# Supplementary Note: Substitutions in a Nanobody Modelled Against a GntR-Family Regulator

Target, a GntR-family transcriptional regulator from Oscillospiraceae (possibly one domain of it): MINIDLTGRVPIYEQICNGFAELIGNGALQENDKLPGARTLAKELGLNPNTVAKAYSRLEHDGIIYSVAGKGCFVAKQKGHIERKLFEDFDAAASAALRAGVTVVELKDRLDALQKEDNK

Starting binder, a nanobody: EVQLVESGGGLVEAGGSLRLSCVASGLTLGNRAMAWFRQVPGQEREFVSHIRWSNGHTYYADSVKGRFTISRDNAKNAMYLQMNELKPDDTAVYYCAAPRERTTSPLFISQYGFWGQGTQVTVSS

The predicted pose of the binder on its target:
Amino acid sequence: MINIDLTGRVPIYEQICNGFAELIGNGALQENDKLPGARTLAKELGLNPNTVAKAYSRLEHDGIIYSVAGKGCFVAKQKGHIERKLFEDFDAAASAALRAGVTVVELKDRLDALQKEDNK
Amino acid sequence: EVQLVESGGGLVEAGGSLRLSCVASGLTLGNRAMAWFRQVPGQEREFVSHIRWSNGHTYYADSVKGRFTISRDNAKNAMYLQMNELKPDDTAVYYCAAPRERTTSPLFISQYGFWGQGTQVTVSS
């Protein structure tokens, strides 16, 4: 169950995200479960639909849920969530380096160096 | 036709126990969950517990965790709720429910499309 603290310091959309993560972690929500639409969940929780929609967008960006056009949102396979999040962070950093003039060769050399450090 | 029929409600003193039953007919349970909800007059229905039919995974509302146990019997197409250490706050009509779609999440009342008629549980102080 998702518990919302309206008096707390944590933004409501983050509380929703944390609640879903907890329910997935304890097995109450499982891969490919269909979730209620954002408006429907907002009514059920007594919240603004835009807040729930923001939470769903965050969960999708993090790879925790996925959407299918015309069908709704579903719980994603969690191993893919970890890889997708890591690749998003990597892509952002690599793109910034490329814009700053770092060459592809330099980035590849850096990755090789990081791999050698990990293997120690 | 889908039917969910609850039984086992009644009057019990605080600290007592009751066992509710729900028999489903006309519905293939398979990957579907089944749930217990409860309702006090003038309030919305409250989730109590669910069980996933395929793997037996259970989940409980915090207010009943440790006191209530949900179980199933595949052969009878039946779900049970063992309610121990009952409190006056547990007084409600208890409903058996199942989702219309097999793959819907079992936590949210909006996902449930099949409902029984309810059985009254009254806990006296």
């Amino acid at each position: 169950m998702i518990n919302i603290d309206l008096t707390g310091r944590v933004p409501i959309y983050e509380q929703i995200c944390n609640g879903f993560a907890e329910l997935i972690g304890n097995g109450a929500l499982q891969e490919n479960d269909k979730l209620p639409g954002a408006r429907t969940l907002a009514k059920e929780l007594g919240l603004n639909p835009n807040t729930v929609a923001k939470a769903y967008s965050r969960l999708e960006h993090d790879g925790i849920i996925y959407s299918v056009a015309g069908k709704g949102c579903f719980v994603a396979k969690q191993k893919g969530h970890i890889e997708r999040k890591l690749f998003e962070d990597f892509d952002a950093a690599a793109s910034a380096a490329l814009r700053a003039g770092v060459t592809v060769v330099e980035l590849k050399d850096r990755l090789d160096a990081l791999q050698k450090e990990d293997n120690k | 036709e889908v039917q969910l029929v609850e039984s086992g409600g009644g009057l019990v003193e605080a600290g007592g126990s009751l066992r509710l039953s729900c028999v489903a007919s006309g519905l293939t349970l398979g990957n579907r969950a089944m749930a217990w909800f409860r309702q006090v007059p003038g309030q919305e229905r409250e989730f109590v517990s669910h069980i996933r039919w395929s793997n037996g995974h259970t989940y409980y509302a915090d207010s009943v965790k440790g006191r209530f146990t949900i179980s199933r019997d595949n052969a009878k197409n039946a779900m049970y709720l063992q309610m121990n250490e009952l409190k006056p706050d547990d007084t409600a009509v208890y409903y058996c429910a199942a989702p219309r779609e097999r793959t819907t999440s079992p936590l949210f009342i909006s996902q449930y499309g099949f409902w029984g008629q309810g059985t009254q549980v009254t806990v006296s102080s």

Binder residues are numbered sequentially along the chain shown, not by an antibody scheme. GntR-family proteins are typically bacterial regulators that bind DNA.

The site on the target combines a greasy surface with a polar, charged rim. Met1, Ile2, Phe20, Leu23, Ala28, Leu29, Leu35, Pro36 and Leu41 supply most of the hydrophobic area. Around them lie Asn26, Gln30, Asn32, Asp33, Lys34 and Glu44, along with exposed backbone in the loops.

In the starting model, the binder's CDR2 and CDR3 do most of the work. In CDR2, Arg52 forms a salt bridge with the target's Asp33, and Tyr59 lies near Met1, Leu23 and Ala28. In CDR3, Glu101 pairs with Lys34, Leu107 and Phe108 cover hydrophobic residues, and Ser110 hydrogen-bonds to Glu44.

All the structures are modelled, and each effect on binding is a computed judgement, based on how a structure prediction model scored the interface; nothing here is measured. Each mutant is compared with the incumbent, the best design so far.

## 1. Thr103Gln and Leu107Val

The binder bearing Thr103Gln and Leu107Val is predicted to stick to the target far better than the starting design. Both substitutions are in CDR3 and both are carried forward.

Residue 103 pairs with the target's Lys34 backbone to backbone, and glutamine keeps that pairing. At position 107, leucine touches Leu23, Ala28 and Leu29; the smaller valine gives up Leu23 and gains Met1. Elsewhere, the binder's Gln111 loses its hydrogen bond to the backbone of Lys34. This modest exchange does not explain so large a predicted gain, and the two substitutions cannot be separated.

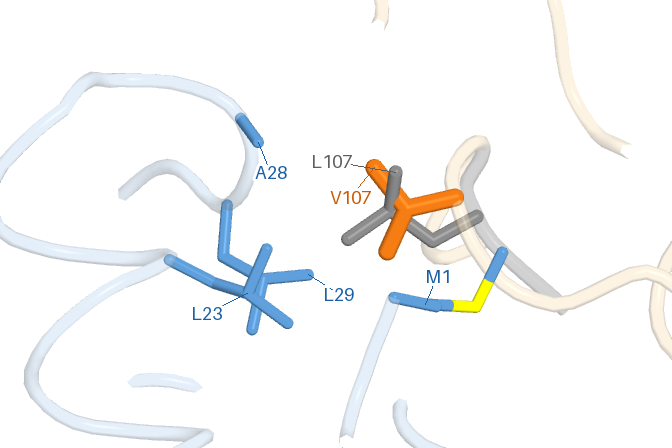
Close-up of Leu107Val near the target's Met1, Leu23, Ala28 and Leu29, with the old side chain in gray, the new one in orange and target residues in blue. Throughout, dashed lines are the polar contacts of just the one model drawn; the text counts only contacts that most of the models share.

## 2. Tyr59Phe, Glu101Pro and Phe108Thr

With Tyr59Phe, Glu101Pro and Phe108Thr, the binder is expected to bind far less tightly than the incumbent, which stays as it was.

In CDR2, Phe59 still covers Asn26 and Ala28 and also reaches Leu23. The CDR3 losses are heavier. Glu101 had a salt bridge with Lys34, whereas proline, which has no charge, makes no steady contact. Phe108 had filled a pocket formed by Ile2, Phe20, Pro36, Leu41 and Glu44; threonine keeps only Glu44, to which it hydrogen-bonds. The whole binder also shifts. Losing a charge pair and a large aromatic side chain together is a plausible cause, though neither loss is isolated.

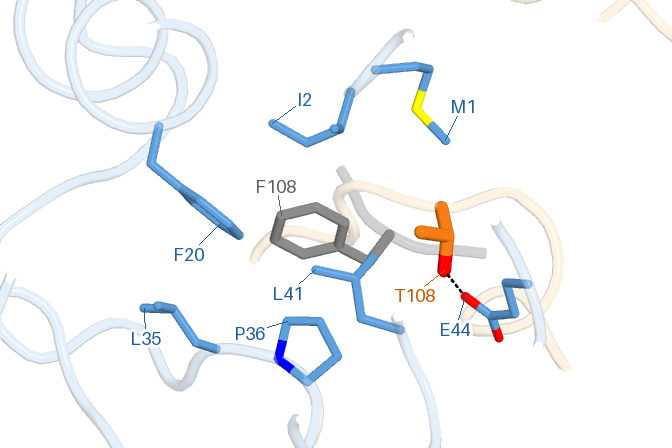
Close-up of Phe108Thr, with the target's Met1, Ile2, Phe20, Leu35, Pro36, Leu41 and Glu44 drawn.

## 3. His57Tyr, Gln103Thr and Val107Leu

The variant with His57Tyr, Gln103Thr and Val107Leu is predicted to bind less strongly than the incumbent, so none of the three is kept.

Two of these substitutions restore starting residues. Thr103 retains the backbone pairing with Lys34, and Leu107 touches Met1, Ala28 and Leu29 as valine did, while regaining Leu23. In CDR2, residue 57 sits at the edge of the interface, where histidine lightly meets Gln30 and tyrosine lightly meets Gly27 as well. Gln111 even recovers its bond to the backbone of Lys34, although Ser105 loses one there. The contacts therefore leave the predicted decline unexplained.

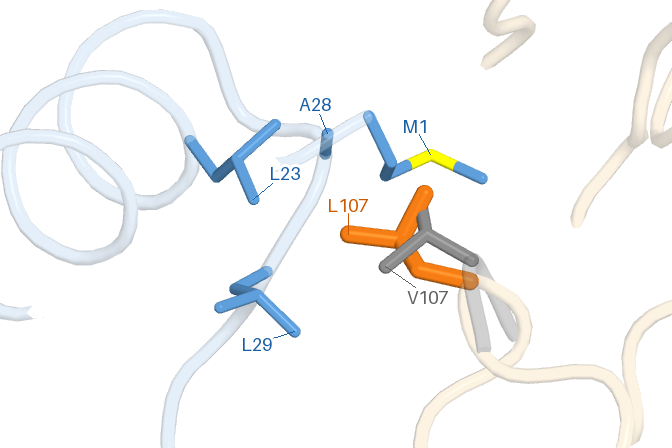
Close-up of Val107Leu beside the target's Met1, Leu23, Ala28 and Leu29.

## 4. Thr104Asp

The binder bearing Thr104Asp is predicted to stick to the target better than the incumbent, and Asp104 is carried forward.

Residue 104 is in CDR3, at the fringe of the contact area. Threonine lies loosely near Asp33 and Lys34; aspartate stays lightly in contact with Lys34 alone. A negative charge near that lysine may help, although the model shows no formal salt bridge. Nearby, Ser105 now rests against Asp33, Val107 reaches Leu23, and Gln111 regains its hydrogen bond to the backbone of Lys34, while Ser105 loses one of its own there.

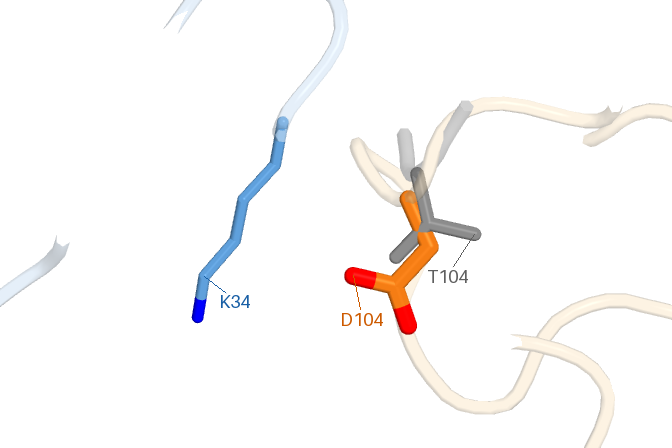
Close-up of Thr104Asp, with the target's Lys34 drawn.

## 5. Ser105Asp

With Ser105Asp, the binder is expected to bind far less tightly than the incumbent, which keeps its serine.

Ser105, in CDR3, lies against the target's Asp33 and pairs through its backbone with Lys34. In the mutant, Asp105 only grazes Asp33 and that pairing is gone, as is the one made by Gln103. Val107 also lets go of Leu23. Tyr59 gains a hydrogen bond to Asn26, and Phe108 gains contact with Leu29, but these do not offset the predicted loss. A likely reason is charge: Asp104 and Asp105 now sit side by side, close to the target's own Asp33, and like charges repel.

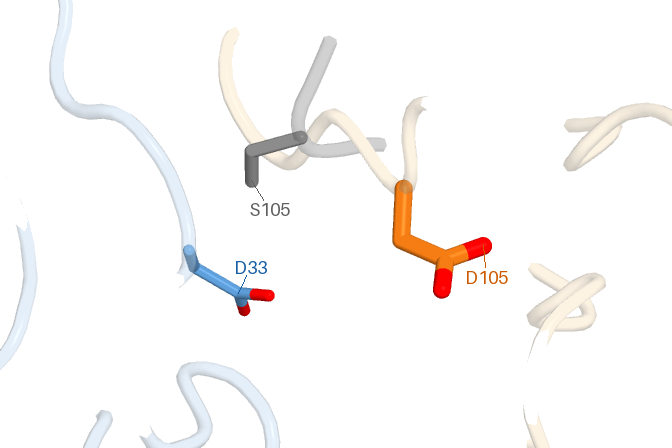
Close-up of Ser105Asp near the target's Asp33, with the old binder laid onto the new pose.

## 6. His57Arg, Asp104Thr and Val107Leu

The variant with His57Arg, Asp104Thr and Val107Leu is predicted to bind far less strongly than the incumbent, and all three substitutions are dropped.

Arg57 stays on the CDR2 margin, lightly meeting Asn26, Gly27 and Gln30. Thr104 actually makes fuller contact with Lys34 than aspartate does, but without its negative charge. Leu107 touches the same four residues as valine: Met1, Leu23, Ala28 and Leu29. Losses appear elsewhere, as His50 leaves Ala28, Ser105 leaves Asp33 and the backbone of Ser110 no longer hydrogen-bonds to Glu44. Which substitution causes them is unclear.

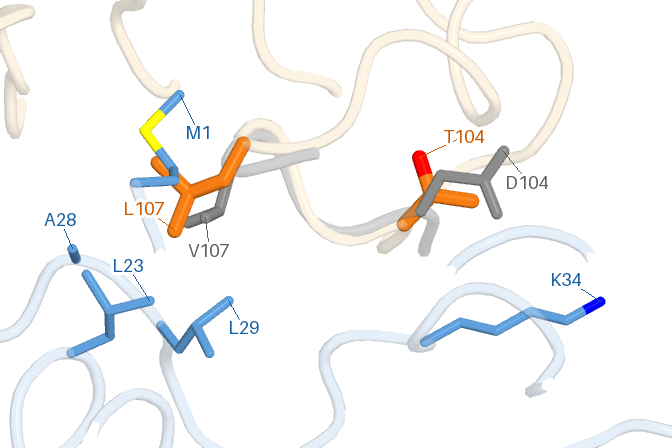
Close-up of Val107Leu and Asp104Thr, with the target's Met1, Leu23, Ala28, Leu29 and Lys34 drawn.

## 7. Pro99Leu, Asp104Gln and Ser105Asp

The binder bearing Pro99Leu, Asp104Gln and Ser105Asp is predicted to stick to the target better than the incumbent. All three CDR3 substitutions are carried forward.

Residue 99 makes no steady contact with the target as either proline or leucine. Gln104 stays lightly against Lys34, as aspartate did. Asp105 keeps the backbone pairing with Lys34 and touches Leu29, Asp33 and Leu35, where serine met only Asp33. Gln111 gives up Leu35. Here Asp105 has a neutral neighbor, not a second acid, which may be why it is tolerated, though the contribution of Leu99 is not isolated.

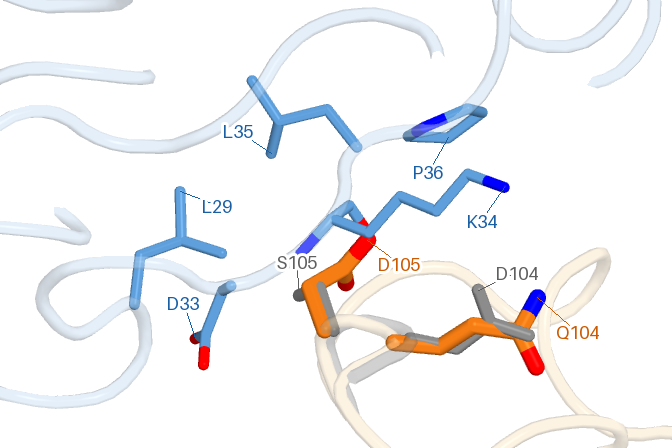
Close-up of Ser105Asp and Asp104Gln, with the target's Leu29, Asp33, Lys34, Leu35 and Pro36 drawn.

## 8. Tyr59Glu, Gln104Glu and Val107Asn

With Tyr59Glu, Gln104Glu and Val107Asn, the binder is expected to bind far less tightly than the incumbent, which is unchanged.

In the incumbent, Tyr59 covers Met1, Asn26 and Ala28 and hydrogen-bonds to Asn26, while Val107 sits among Met1, Leu23, Ala28 and Leu29. The mutant has no reliable placement, so its new contacts cannot be read. Putting a charged glutamate and a polar asparagine against largely hydrophobic surface is a reasonable suspect. Glu104 also recreates a pair of adjacent acids with Asp105, and the three effects remain tangled.

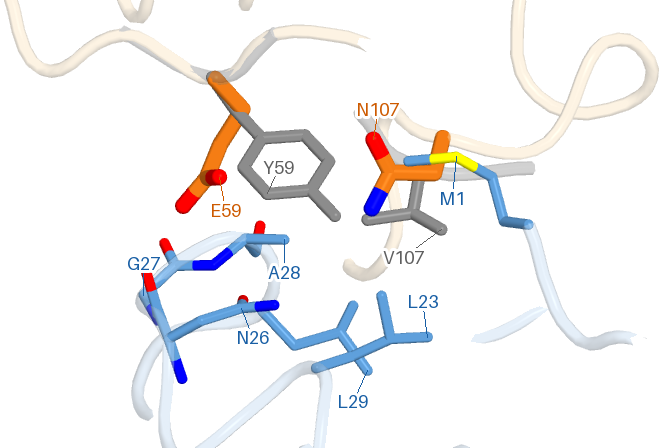
Close-up of Tyr59Glu and Val107Asn laid onto the earlier design's pose, with the target's Met1, Leu23, Asn26, Gly27, Ala28 and Leu29 drawn.

## 9. Ser110Lys

The Ser110Lys variant is predicted to bind far less strongly than the incumbent, so serine stays.

Ser110, late in CDR3, hydrogen-bonds to the target's Glu44 through both its backbone and its side chain. Lysine's positive charge might seem well matched to that glutamate, yet the model no longer positions the binder with confidence. Lysine is much longer than serine, and the extra bulk may not fit where the small side chain did.

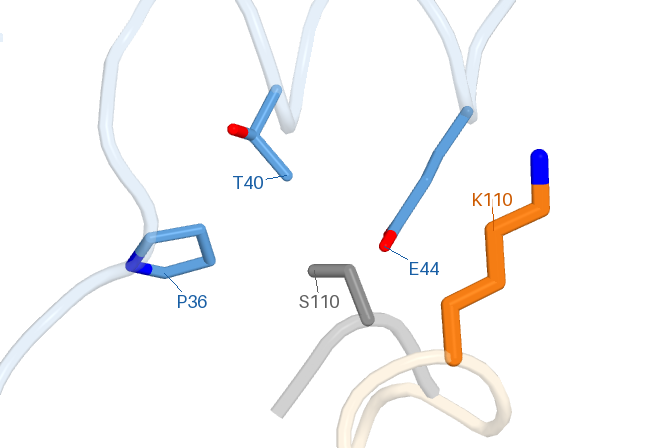
Close-up of Ser110Lys near the target's Pro36, Thr40 and Glu44.

## 10. Tyr59Gln, Pro106Arg and Phe108Val

The binder bearing Tyr59Gln, Pro106Arg and Phe108Val is predicted to stick to the target far worse than the incumbent, and none of the three is kept.

Tyr59 and Phe108 both contribute aromatic rings, the first over Met1, Asn26 and Ala28, the second among Ile2, Phe20, Pro36, Leu41 and Glu44. Pro106 has only light contact with Ala28 and Asp33. The mutant's binding position is uncertain. Valine is hydrophobic but much smaller than phenylalanine, so it would probably fill the pocket poorly; the other two substitutions may matter as well.

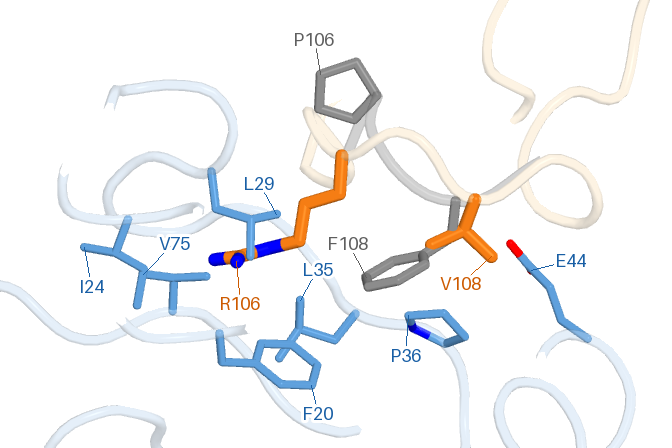
Close-up of Phe108Val and Pro106Arg laid onto the earlier design's pose, with target residues including Phe20, Leu35, Pro36 and Glu44 drawn.

## 11. Arg52Tyr

With Arg52Tyr, the binder is expected to bind far less tightly than the incumbent, which retains arginine.

Arg52, in CDR2, does three jobs: it forms a salt bridge with the target's Asp33, hydrogen-bonds to the backbone of Ala28 and lies against Gln30. Tyrosine carries no positive charge and cannot replace the salt bridge, which probably contributes to the loss of a trustworthy pose. This is a single substitution, so the predicted drop belongs to position 52.

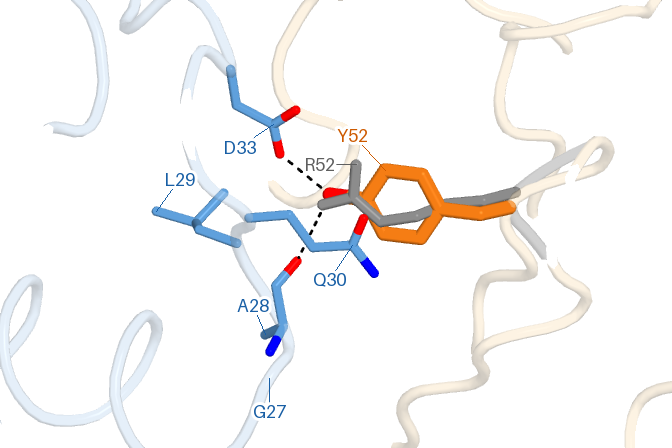
Close-up of Arg52Tyr, with the target's Gly27, Ala28, Leu29, Gln30 and Asp33 drawn.

## 12. Arg52Lys and Asp105Trp

The variant with Arg52Lys and Asp105Trp is predicted to bind far less strongly than the incumbent, and neither substitution is adopted.

Lysine keeps the positive charge that faces Asp33. Tryptophan is the more drastic change, replacing a small acid that touches Leu29, Asp33 and Leu35 with a large aromatic. No dependable arrangement emerges from the model. Tryptophan's bulk may be hard to accommodate, but this mutant alone cannot divide the blame between the two positions.

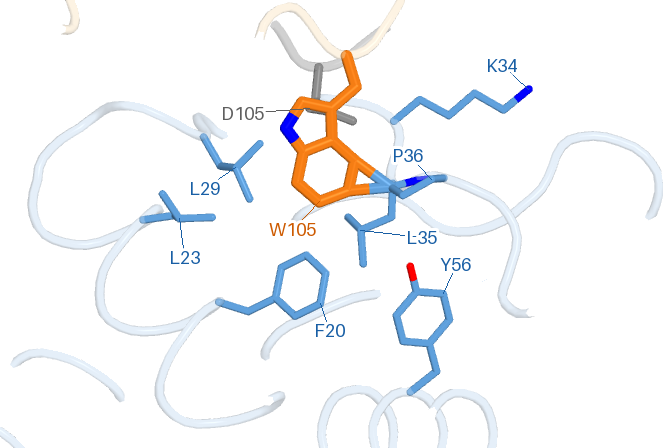
Close-up of Asp105Trp, with target residues including Phe20, Leu29, Lys34, Leu35 and Pro36 drawn.

## 13. Arg52Ile and Tyr59Phe

The binder bearing Arg52Ile and Tyr59Phe is predicted to stick to the target far worse than the incumbent, which stands.

Isoleucine removes the charge that Arg52 offers Asp33, along with its hydrogen-bonding ability. Phenylalanine preserves the ring of Tyr59 but lacks the hydroxyl group, so its side chain cannot hydrogen-bond to Asn26. Both losses are plausible contributors to a prediction without a settled pose, and the pairing does not rank them.

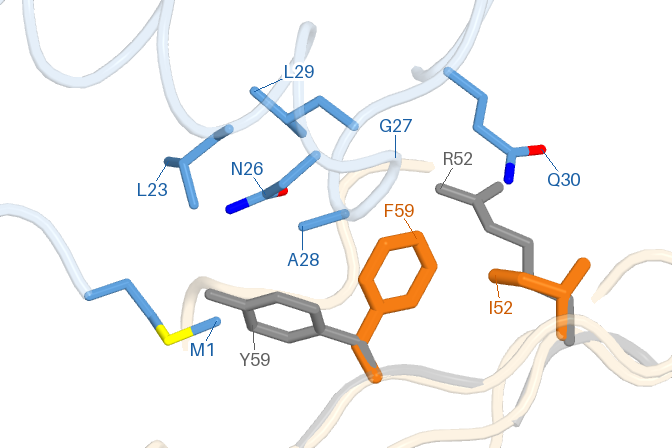
Close-up of Tyr59Phe and Arg52Ile laid onto the earlier design's pose, with target residues including Met1, Asn26, Ala28 and Gln30 drawn.

## 14. Gln103Met and Asp105Phe

With Gln103Met and Asp105Phe, the binder is expected to bind far less tightly than the incumbent, and both CDR3 residues revert.

The side chain of Gln103 hydrogen-bonds to the backbone of the target's Asn32, while its own backbone pairs with Lys34. Asp105 pairs with Lys34 in the same backbone fashion. Methionine and phenylalanine are hydrophobic, and neither can supply the polar side chain it replaces, a likely handicap beside Asn32, Asp33 and Lys34. The pose is again unresolved, and the two effects are not separated.

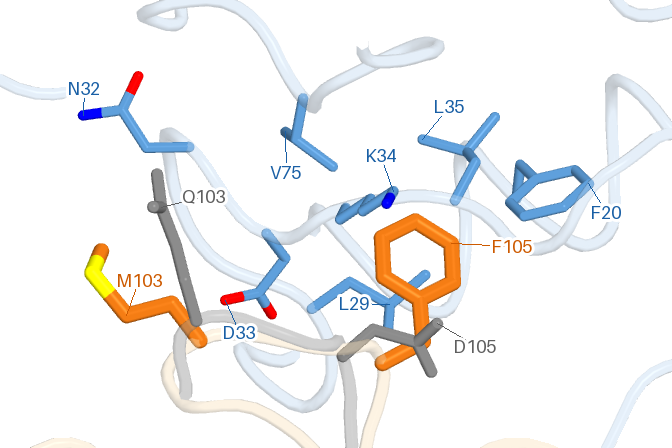
Close-up of Asp105Phe and Gln103Met, with target residues including Leu29, Asn32, Asp33, Lys34 and Leu35 drawn.

## 15. Arg52Lys

The Arg52Lys variant is predicted to bind far less strongly than the incumbent, so Arg52 remains.

This substitution, now on its own, keeps the positive charge near Asp33 but still leaves the model without a convincing pose. Charge alone therefore seems insufficient here. Arginine's larger, flat end group offers more hydrogen-bonding capacity than lysine's single amine, which may be what allows it to serve Asp33 and the backbone of Ala28 together.

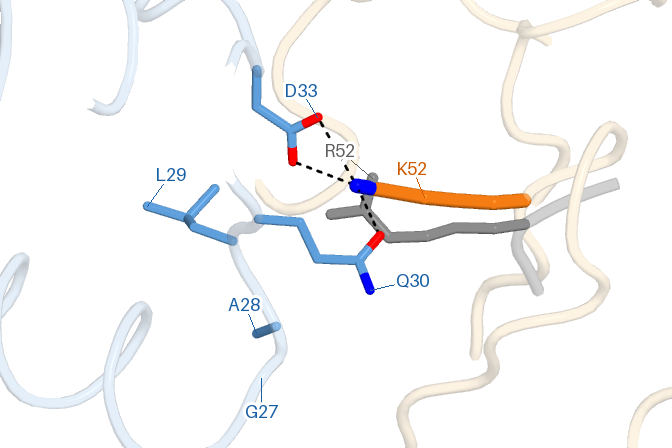
Close-up of Arg52Lys, with the target's Gly27, Ala28, Leu29, Gln30 and Asp33 drawn.

## 16. Ile109Phe

The binder bearing Ile109Phe is predicted to stick to the target about as well as the incumbent. It is not carried forward.

Ile109, in CDR3, rests against the target's Glu44 and hydrogen-bonds to it through its backbone. Phenylalanine does both as well, which fits the near-equal result. The one recorded loss is elsewhere, where Tyr59 no longer touches Met1.

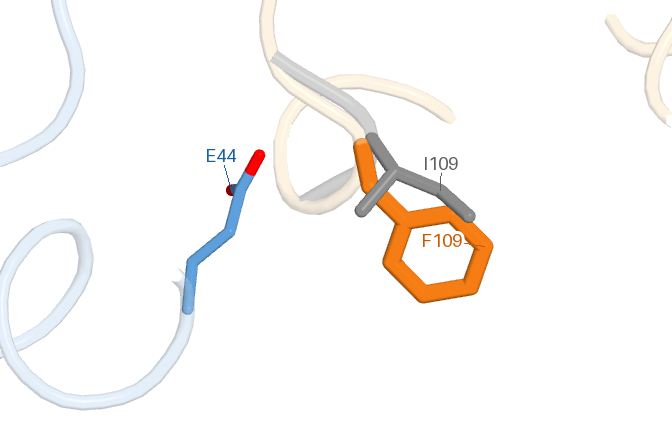
Close-up of Ile109Phe beside the target's Glu44.

## 17. Arg52Lys, Tyr59Leu and Gln103Trp

With Arg52Lys, Tyr59Leu and Gln103Trp, the binder is expected to bind far less tightly than the incumbent, which is retained.

Arg52Lys alone already carries a large predicted penalty, so it may account for much of this one. Leucine also removes the ring and hydroxyl of Tyr59, and tryptophan cannot reproduce the side-chain amide of Gln103 that bonds to the backbone of Asn32. With no firm pose, the added cost of either change is unknown.

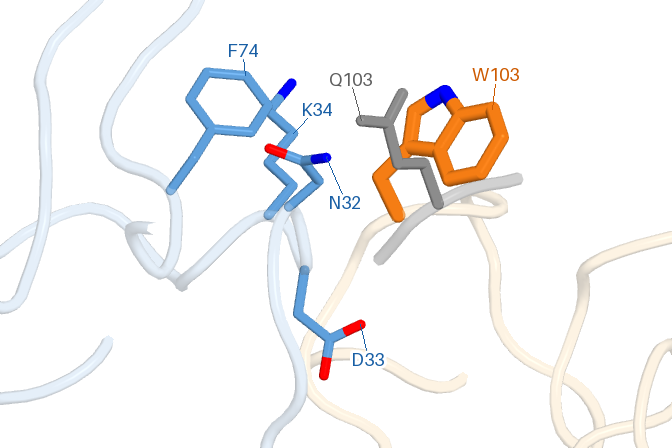
Close-up of Gln103Trp laid onto the earlier design's pose, with the target's Asn32, Asp33, Lys34 and Phe74 drawn.

## The final design

The best design overall is the mutant from section 7. It differs from the start by Pro99Leu, Thr103Gln, Thr104Gln, Ser105Asp and Leu107Val, and is predicted to bind far better.

Final binder: EVQLVESGGGLVEAGGSLRLSCVASGLTLGNRAMAWFRQVPGQEREFVSHIRWSNGHTYYADSVKGRFTISRDNAKNAMYLQMNELKPDDTAVYYCAALRERQQDPVFISQYGFWGQGTQVTVSS

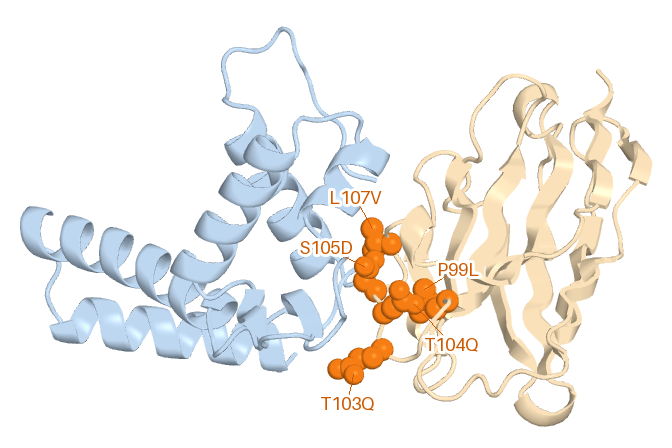
The whole final complex, with the target in pale blue, the binder in pale orange and the side chains that differ from the start as orange spheres.

## What this target wants from a binder

The predictions favor arginine at position 52, facing Asp33 and the backbone of Ala28. This is among the firmest lessons, since tyrosine and lysine are each predicted to fail there alone. They also favor a small serine at 110, beside Glu44, where lysine alone is predicted to fare far worse.

Other preferences are less certain because the substitutions came in groups. Tyrosine at 59 suits a surface that is both greasy and polar, and no replacement tried there accompanies a predicted gain. Phenylalanine at 108 appears to fill the hydrophobic pocket better than threonine or valine. Valine at 107 seems favored over leucine, though the contacts do not say why, and polar asparagine there is suspect. Glu101 is worth keeping opposite Lys34, as is glutamine at 103 for the backbone of Asn32.

At 104 and 105, context matters. Aspartate at 104 is predicted to help beside Ser105, and aspartate at 105 appears in the best design beside Gln104, but the two acids together are predicted to be costly. Large hydrophobic residues at 105 also look unwise. Position 109 is more forgiving, accepting isoleucine or phenylalanine.

Overall, the predictions favor a binder that fills the greasy pocket, matches the charges of Asp33 and Lys34, and avoids crowding acids near Asp33 or placing polar side chains against the hydrophobic surface.